# Substitutions in a minibinder against TonB

The target was the protein TonB, from Gammaproteobacteria.

Target sequence: MAQRVSPAQEPRVDRAVGRERYLARLLRLIERQKSYPGAARRRNLEGRVEVSFTISCSGAVTDLQVAGGHGMLRKSARRAVQRALPLPAPPSGVKCPTRVRYRMLFELH

Starting minibinder: DLEAIRAELAAAGLPVVEFEEDGVTVLAARLPPPDPNRWRFLVLVFERRAGGEEYRSRPLTVIELDDD

Folding the sequences together gives this model.
């Protein structure tokens, strides 16, 4: 049996919902702008694209980086972020400027 | 689906917050950070379809905030 060693988590209880709500809102805004490129759909190209960027205290985005996946998917991911600007400013529970990183998924149903 | 995901998160013992915003149910779980200065969140976003059916969007998205 593996010995259970839990690191002491510093609870940020008064900030927990604020951070998750902000991140969820960011994802919704960006995913709303995502489009599957027609050429990628015709070729059944799928995959994940790593998206990272820095959000300023005003909600401005800098240093947008897109990596992984096929080039057509990367181009679509970059455009989705650009079309979602301006993003909401980070609430007081979120450090600003801050860096966000997530994987944008392109799947055909 | 949402209930299967809730059960999986509960079985893993992950702290989960659930809230609704504009008719969209959000589940967010905290994953252990890869180092003490970073936070990792598993954010699940669910959207409702027109006509009342729940629209499953990307149910498993790991998003990280840099805490330094």
């Amino acid at each position: 049996m593996a010995q259970r060693v839990s690191p002491a988590q510093e609870p940020r209880v008064d900030r927990a919902v604020g951070r998750e709500r902000y991140l969820a809102r960011l994802l919704r805004l960006i995913e709303r702008q995502k489009s599957y490129p027609g050429a990628a759909r015709r070729r059944n190209l799928e995959g994940r694209v790593e998206v990272s960027f820095t959000i300023s205290c005003s909600g401005a985005v800098t240093d947008l980086q897109v990596a992984g996946g096929h080039g057509m998917l990367r181009k679509s991911a970059r455009r989705a972020v650009q079309r979602a600007l301006p993003l909401p400013a980070p609430p007081s529970g979120v450090k600003c400027p801050t860096r966000v990183r997530y994987r944008m998924l392109f799947e055909l149903h | 689906d949402l209930e299967a995901i809730r059960a999986e998160l509960a079985a893993a013992g992950l702290p989960v917050v659930e809230f609704e915003e504009d008719g969209v149910t959000v589940l967010a779980a905290r994953l252990p950070p890869p180092d003490p200065n970073r936070w990792r969140f598993l954010v699940l976003v669910f959207e409702r379809r027109a006509g009342g059916e729940e629209y499953r969007s990307r149910p498993l998205t790991v998003i990280e905030l840099d805490d330094d």

The structures and binding changes described here were all predicted by computation, and none was measured.

## Val24→Ile

Judged against the starting design, Val24→Ile conferred diminished predicted binding. The binder's Val24, in strand 2, had rested against Arg28 on a target helix. Isoleucine adds only a methyl group, which may have crowded the site, but the variant could not be placed reliably enough to tell.

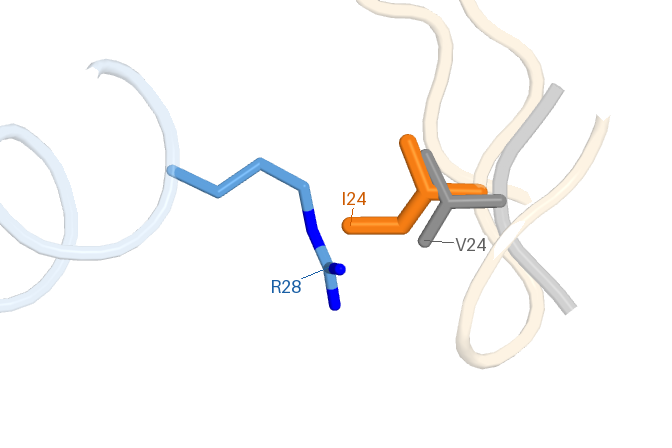
Val24→Ile laid onto the earlier design's pose beside target Arg28, with the old side chain gray, the new one orange and the target blue. The close-ups each come from a single predicted structure, whose polar contacts are dashed; the text counts only contacts that most of the models share.

## Val26→Ala

Val26→Ala hurt predicted binding. Also in strand 2, the binder's valine had covered target Ala24. No dependable complex emerged, though one can imagine that an alanine facing another alanine left a gap. The starting design remained the incumbent.

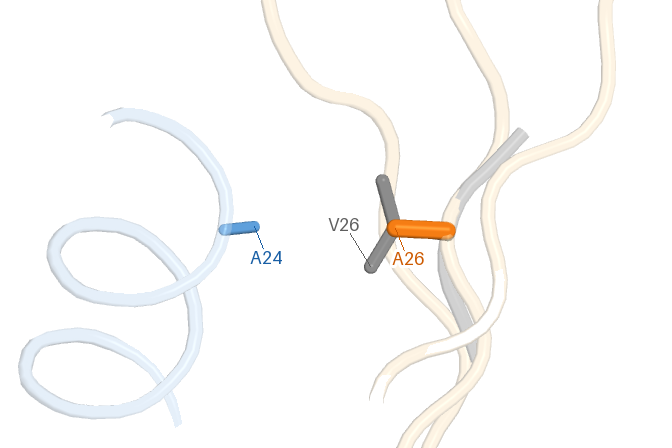
Val26→Ala in the binder, with target Ala24.

## Arg58→Ile

Predicted binding under Arg58→Ile was greatly improved. From its binder loop, the arginine had only grazed target Leu105, whereas the isoleucine settled against the helix at Leu27 and Glu31. A compact, branched hydrocarbon probably suited the leucine and the glutamate's aliphatic stem better than a long, charged chain did.

Elsewhere, the binder's Arg38 came against target Arg101, its Asp66 formed a salt bridge with that same arginine, and its Leu65 reached target Thr98. The backbone hydrogen bond from binder Asp68 to target Lys95 was lost. This variant became the incumbent.

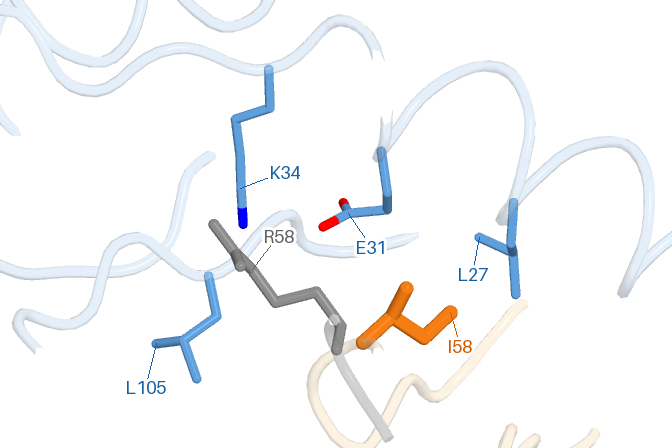
Arg58→Ile, with target Leu27, Glu31, Lys34 and Leu105.

## Ile63→Val

For the Ile63→Val variant, expected binding was on par with the incumbent's. In binder strand 5, Ile63 had sat among the target's Leu23, Leu27, Val100 and Tyr102, a hydrophobic patch where helix meets strand. Valine lost touch with Leu27 and Val100 but held Leu23 and Tyr102, which apparently sufficed. The incumbent kept its isoleucine.

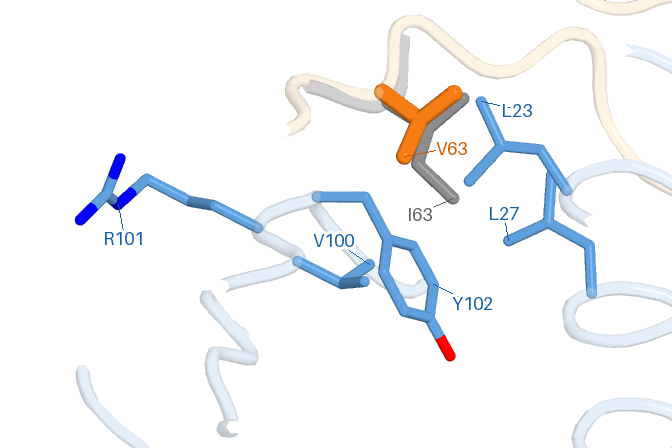
Ile63→Val, with target Leu23, Leu27, Val100, Arg101 and Tyr102.

## Glu64→Lys

Against the incumbent, Glu64→Lys conferred sharply diminished predicted binding. The binder's Glu64 had paired backbone to backbone with Arg101 on a target strand, and in the starting design their side chains had also formed a salt bridge. Lysine could in principle make the same backbone bond, so charge repulsion was the likelier problem, although the variant gave no trustworthy structure to inspect.

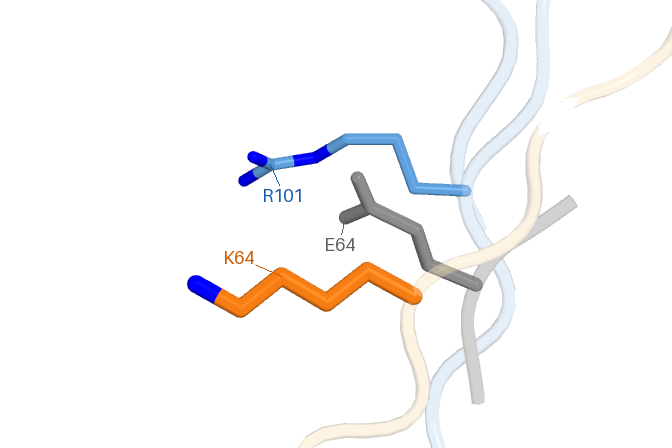
Glu64→Lys, with target Arg101.

## Ile63→Ala

Ile63→Ala hurt modelled binding. Of the target patch that the binder's isoleucine had covered, alanine reached only Leu23. Since valine had been tolerated and had still touched target Tyr102, the site seemed to need enough hydrocarbon to span from the helix to the strand.

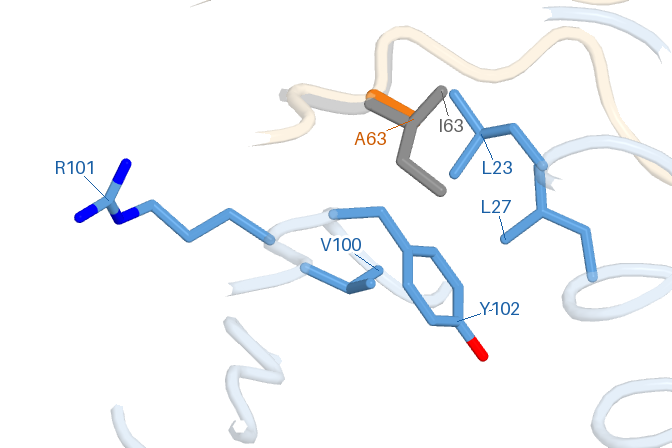
Ile63→Ala, with target Leu23, Leu27, Val100, Arg101 and Tyr102.

## Phe19→Val

Under Phe19→Val, predicted binding was improved. The ring, in binder strand 1, had lain across target Glu20 and Arg21, and the valine met target Val17 instead.

Further along the helix, binder Glu47 gained a salt bridge with target Arg28, binder Ile58 also reached Arg28, and binder Pro59 met target Glu31. In exchange, the binder gave up the packing of Arg38 on target Arg101 and of Leu65 on target Thr98, along with the backbone pairing of Asp66 with target Arg99. Removing a bulky ring from a charged surface may have let the sheet seat better. The new incumbent carried Phe19→Val/Arg58→Ile.

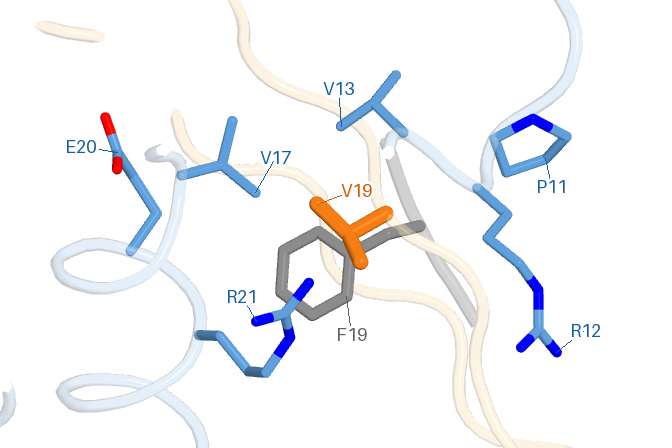
Phe19→Val, with target Pro11, Arg12, Val13, Val17, Glu20 and Arg21.

## Pro59→Asn

With Pro59→Asn, binding was expected to be far weaker than the incumbent's. The binder's proline had nestled against target Glu31 and Leu105, and the variant had no convincing bound arrangement. A polar, more flexible asparagine would plausibly both spoil that packing and loosen the loop that presents Ile58.

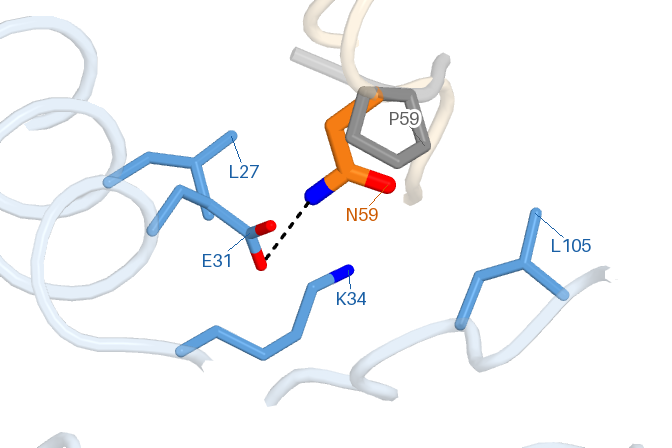
Pro59→Asn, with target Leu27, Glu31, Lys34 and Leu105.

## Phe41→Met

Compared with the incumbent, Phe41→Met conferred much poorer predicted binding. From binder strand 3, Phe41 had covered the target's Arg19, Glu20 and Leu23, and methionine retained only Glu20 and Leu23. Binder Val19 picked up target Arg21, but binder Asp66 lost its packing on target Thr98 and its hydrogen bond to the backbone of target Arg99. Hydrophobicity alone was apparently not enough, and the broad, rigid face of the ring probably mattered.

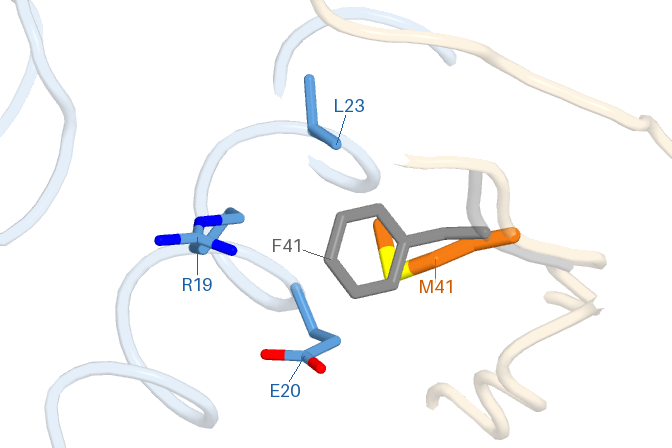
Phe41→Met, with target Arg19, Glu20 and Leu23.

## Asp68→Glu

Asp68→Glu neither helped nor hurt predicted binding. The binder's C-terminal aspartate had leaned on Lys95 in a target loop, while glutamate merely brushed Gly93 and Lys95. With the charge conserved, the exact fit at this end of the chain seemed to count for little. The substitution was not carried forward.

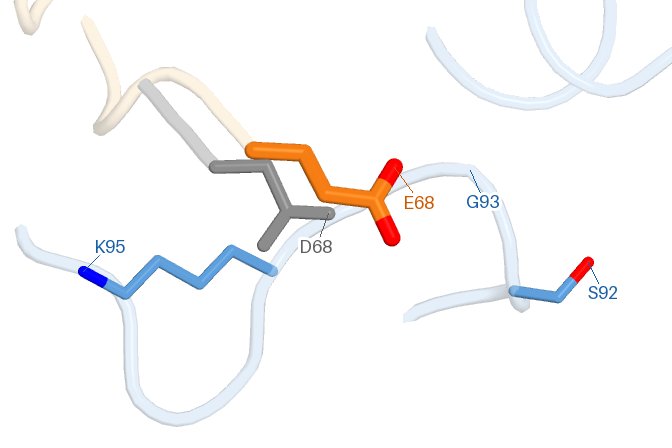
Asp68→Glu, with target Ser92, Gly93 and Lys95.

## Leu65→Phe

Modelled binding under Leu65→Phe was severely impaired. The leucine, in binder strand 5, had packed against target Leu23, and the ring extended this to target Arg19 and Val100. The binder also gained contact from Val19 to target Arg21, and backbone hydrogen bonds from Asp66 to target Arg99 and from Asp68 to target Lys95.

However, binder Pro59 left target Glu31, and binder Asp66 lost its packing on target Thr98 and its side-chain bond to the Arg99 backbone. The ring may have been accommodated only by disturbing the fit around it. Touching more of the target did not, in itself, make a better design.

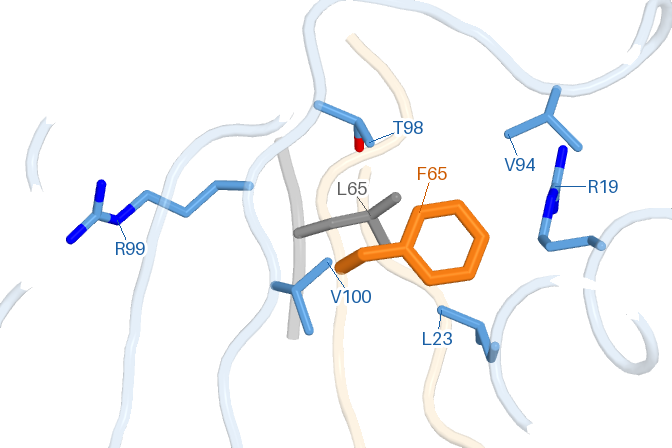
Leu65→Phe, with target Arg19, Leu23, Val94, Thr98, Arg99 and Val100.

## Val62→Arg

For Val62→Arg, expected binding fell far below the incumbent's. The binder's Val62 had made only glancing contact with the target strand at Arg101, Tyr102 and Arg103, and the variant's placement was uncertain, so the contacts did not explain the loss. Added positive charge near those arginines, or removal of a good strand-forming residue, could have been responsible.

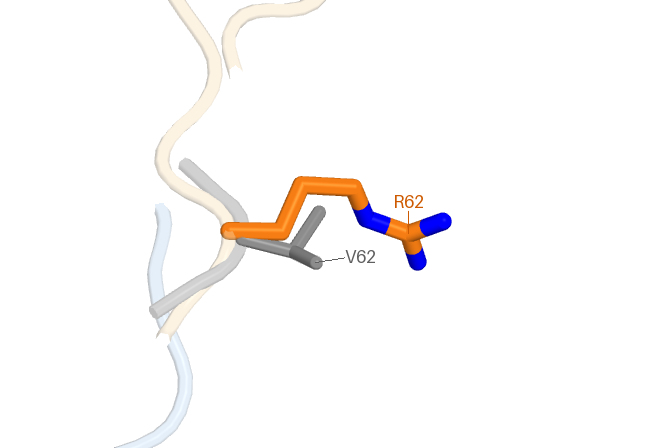
Val62→Arg, with no target residue close enough to be drawn.

## Asp66→Glu

Relative to the incumbent, Asp66→Glu conferred diminished predicted binding. At the end of binder strand 5, the aspartate had packed against target Thr98 and Arg99, bonding to Thr98 through its own backbone and to the Arg99 backbone through its side chain. Glutamate kept the bond to Thr98 and still lay against Arg99, but it lost the Thr98 packing and traded the side-chain bond for a backbone pairing. Binder Arg30 also ended up near the like-charged target Arg19. The shorter acid probably had the better reach for this spot.

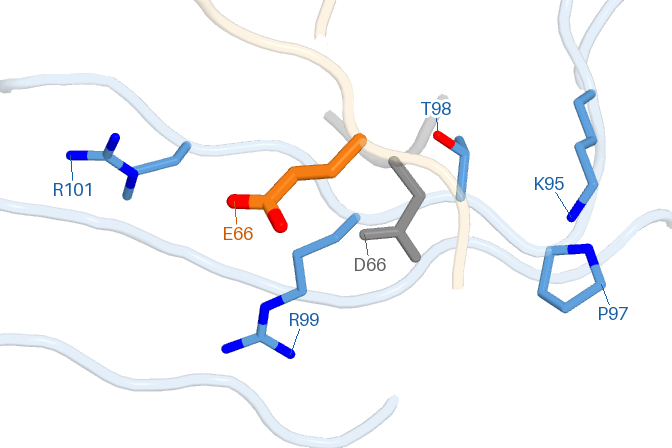
Asp66→Glu, with target Lys95, Pro97, Thr98, Arg99 and Arg101.

## Glu47→Asp

Glu47→Asp badly hurt predicted binding. The glutamate, in binder strand 3, had formed a salt bridge with target Arg28. Aspartate carries the same charge one methylene shorter and may have fallen short of the arginine, but no reliable complex was available to confirm this.

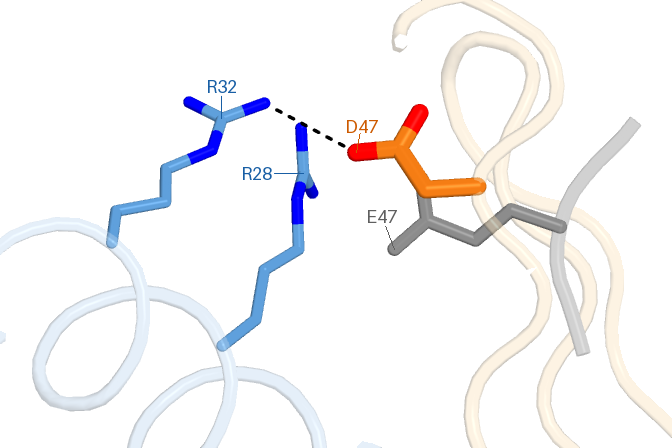
Glu47→Asp, with target Arg28 and Arg32.

## Phe41→Asn

Predicted binding under Phe41→Asn was heavily impaired, and no well-defined binding mode remained. A small amide could hardly be expected to replace the binder's ring over target Arg19, Glu20 and Leu23. Together with the methionine result, this suggested a need for a large, flat, nonpolar side chain.

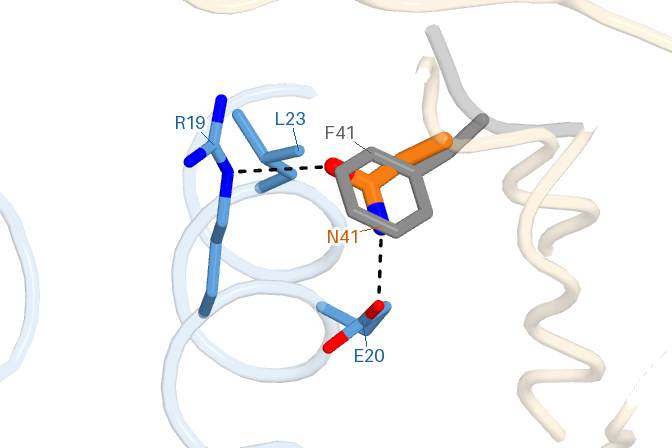
Phe41→Asn, with target Arg19, Glu20 and Leu23.

## Glu64→Arg

The Glu64→Arg variant was expected to bind far more weakly than the incumbent. Like the lysine variant, it could not be positioned with confidence, leaving the fate of the backbone pairing with target Arg101 unknown. That both basic residues fared so poorly at this binder position pointed to repulsion from the arginine-rich target strand.

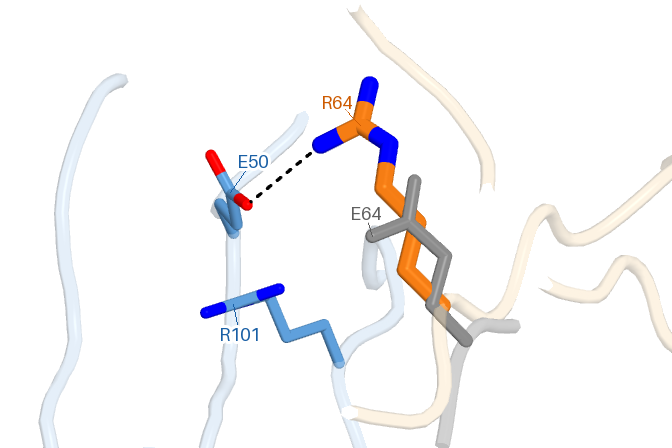
Glu64→Arg, with target Glu50 and Arg101.

## Leu65→Ser

Judged against the incumbent, Leu65→Ser conferred greatly diminished predicted binding. Serine exchanged the packing on target Leu23 for a hydrogen bond to target Thr98, and the binder shifted on the target. Binder Asp66 lost its hold on Thr98 and its side-chain bond to target Arg99, though it gained a backbone pairing with Arg99. The binder's Val19 met target Arg21, and its Arg30 approached the like-charged target Arg19. With phenylalanine also poor, the position appeared to need a medium-sized aliphatic residue.

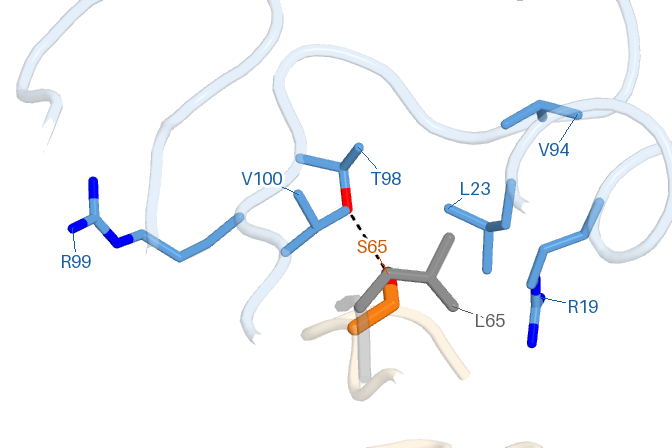
Leu65→Ser, with target Arg19, Leu23, Val94, Thr98, Arg99 and Val100.

## Phe19→Val/Arg58→Ile

The best design overall carried Phe19→Val/Arg58→Ile. It was predicted to bind far better than the starting design, with a confidently modelled interface.

Final sequence: DLEAIRAELAAAGLPVVEVEEDGVTVLAARLPPPDPNRWRFLVLVFERRAGGEEYRSIPLTVIELDDD

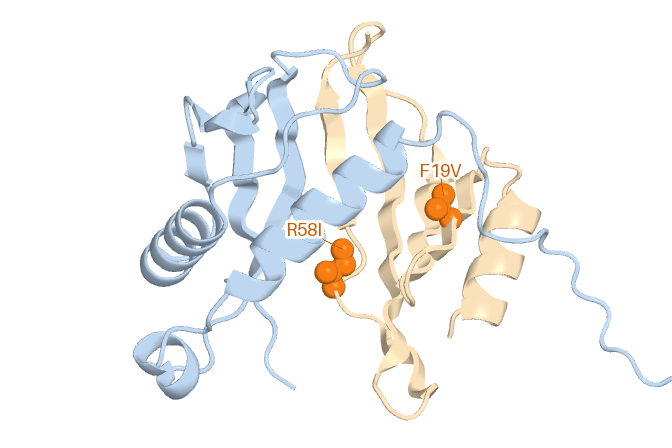
The final complex, with TonB pale blue, the binder pale orange and the side chains that differ from the start as orange spheres.

## What the predictions favored against TonB

The predictions favored a binder sheet lying along the target helix from Arg19 to Glu31, with an edge strand paired to the target's Arg101. Hydrophobic contact centered on target Leu23, Leu27, Val100 and Tyr102. On the binder, that called for an aromatic ring at 41, leucine at 65, isoleucine or valine at 63, and isoleucine and proline at loop positions 58 and 59. Valine was preferred at binder positions 19, 24 and 26, facing target Val17, Arg28 and Ala24 respectively.

Around this core, the predictions favored acidic binder residues of particular lengths: glutamate at 47 for target Arg28, glutamate at 64 beside target Arg101, and aspartate at 66 for the backbone of target Arg99. Either acid served at binder position 68.

The changes to avoid in the binder were positive charge at 62 or 64, small or polar replacements at the packing positions, and extra bulk at 24 or 65. Even conservative substitutions often lowered predicted binding, so side-chain length and shape appeared to matter alongside chemical class.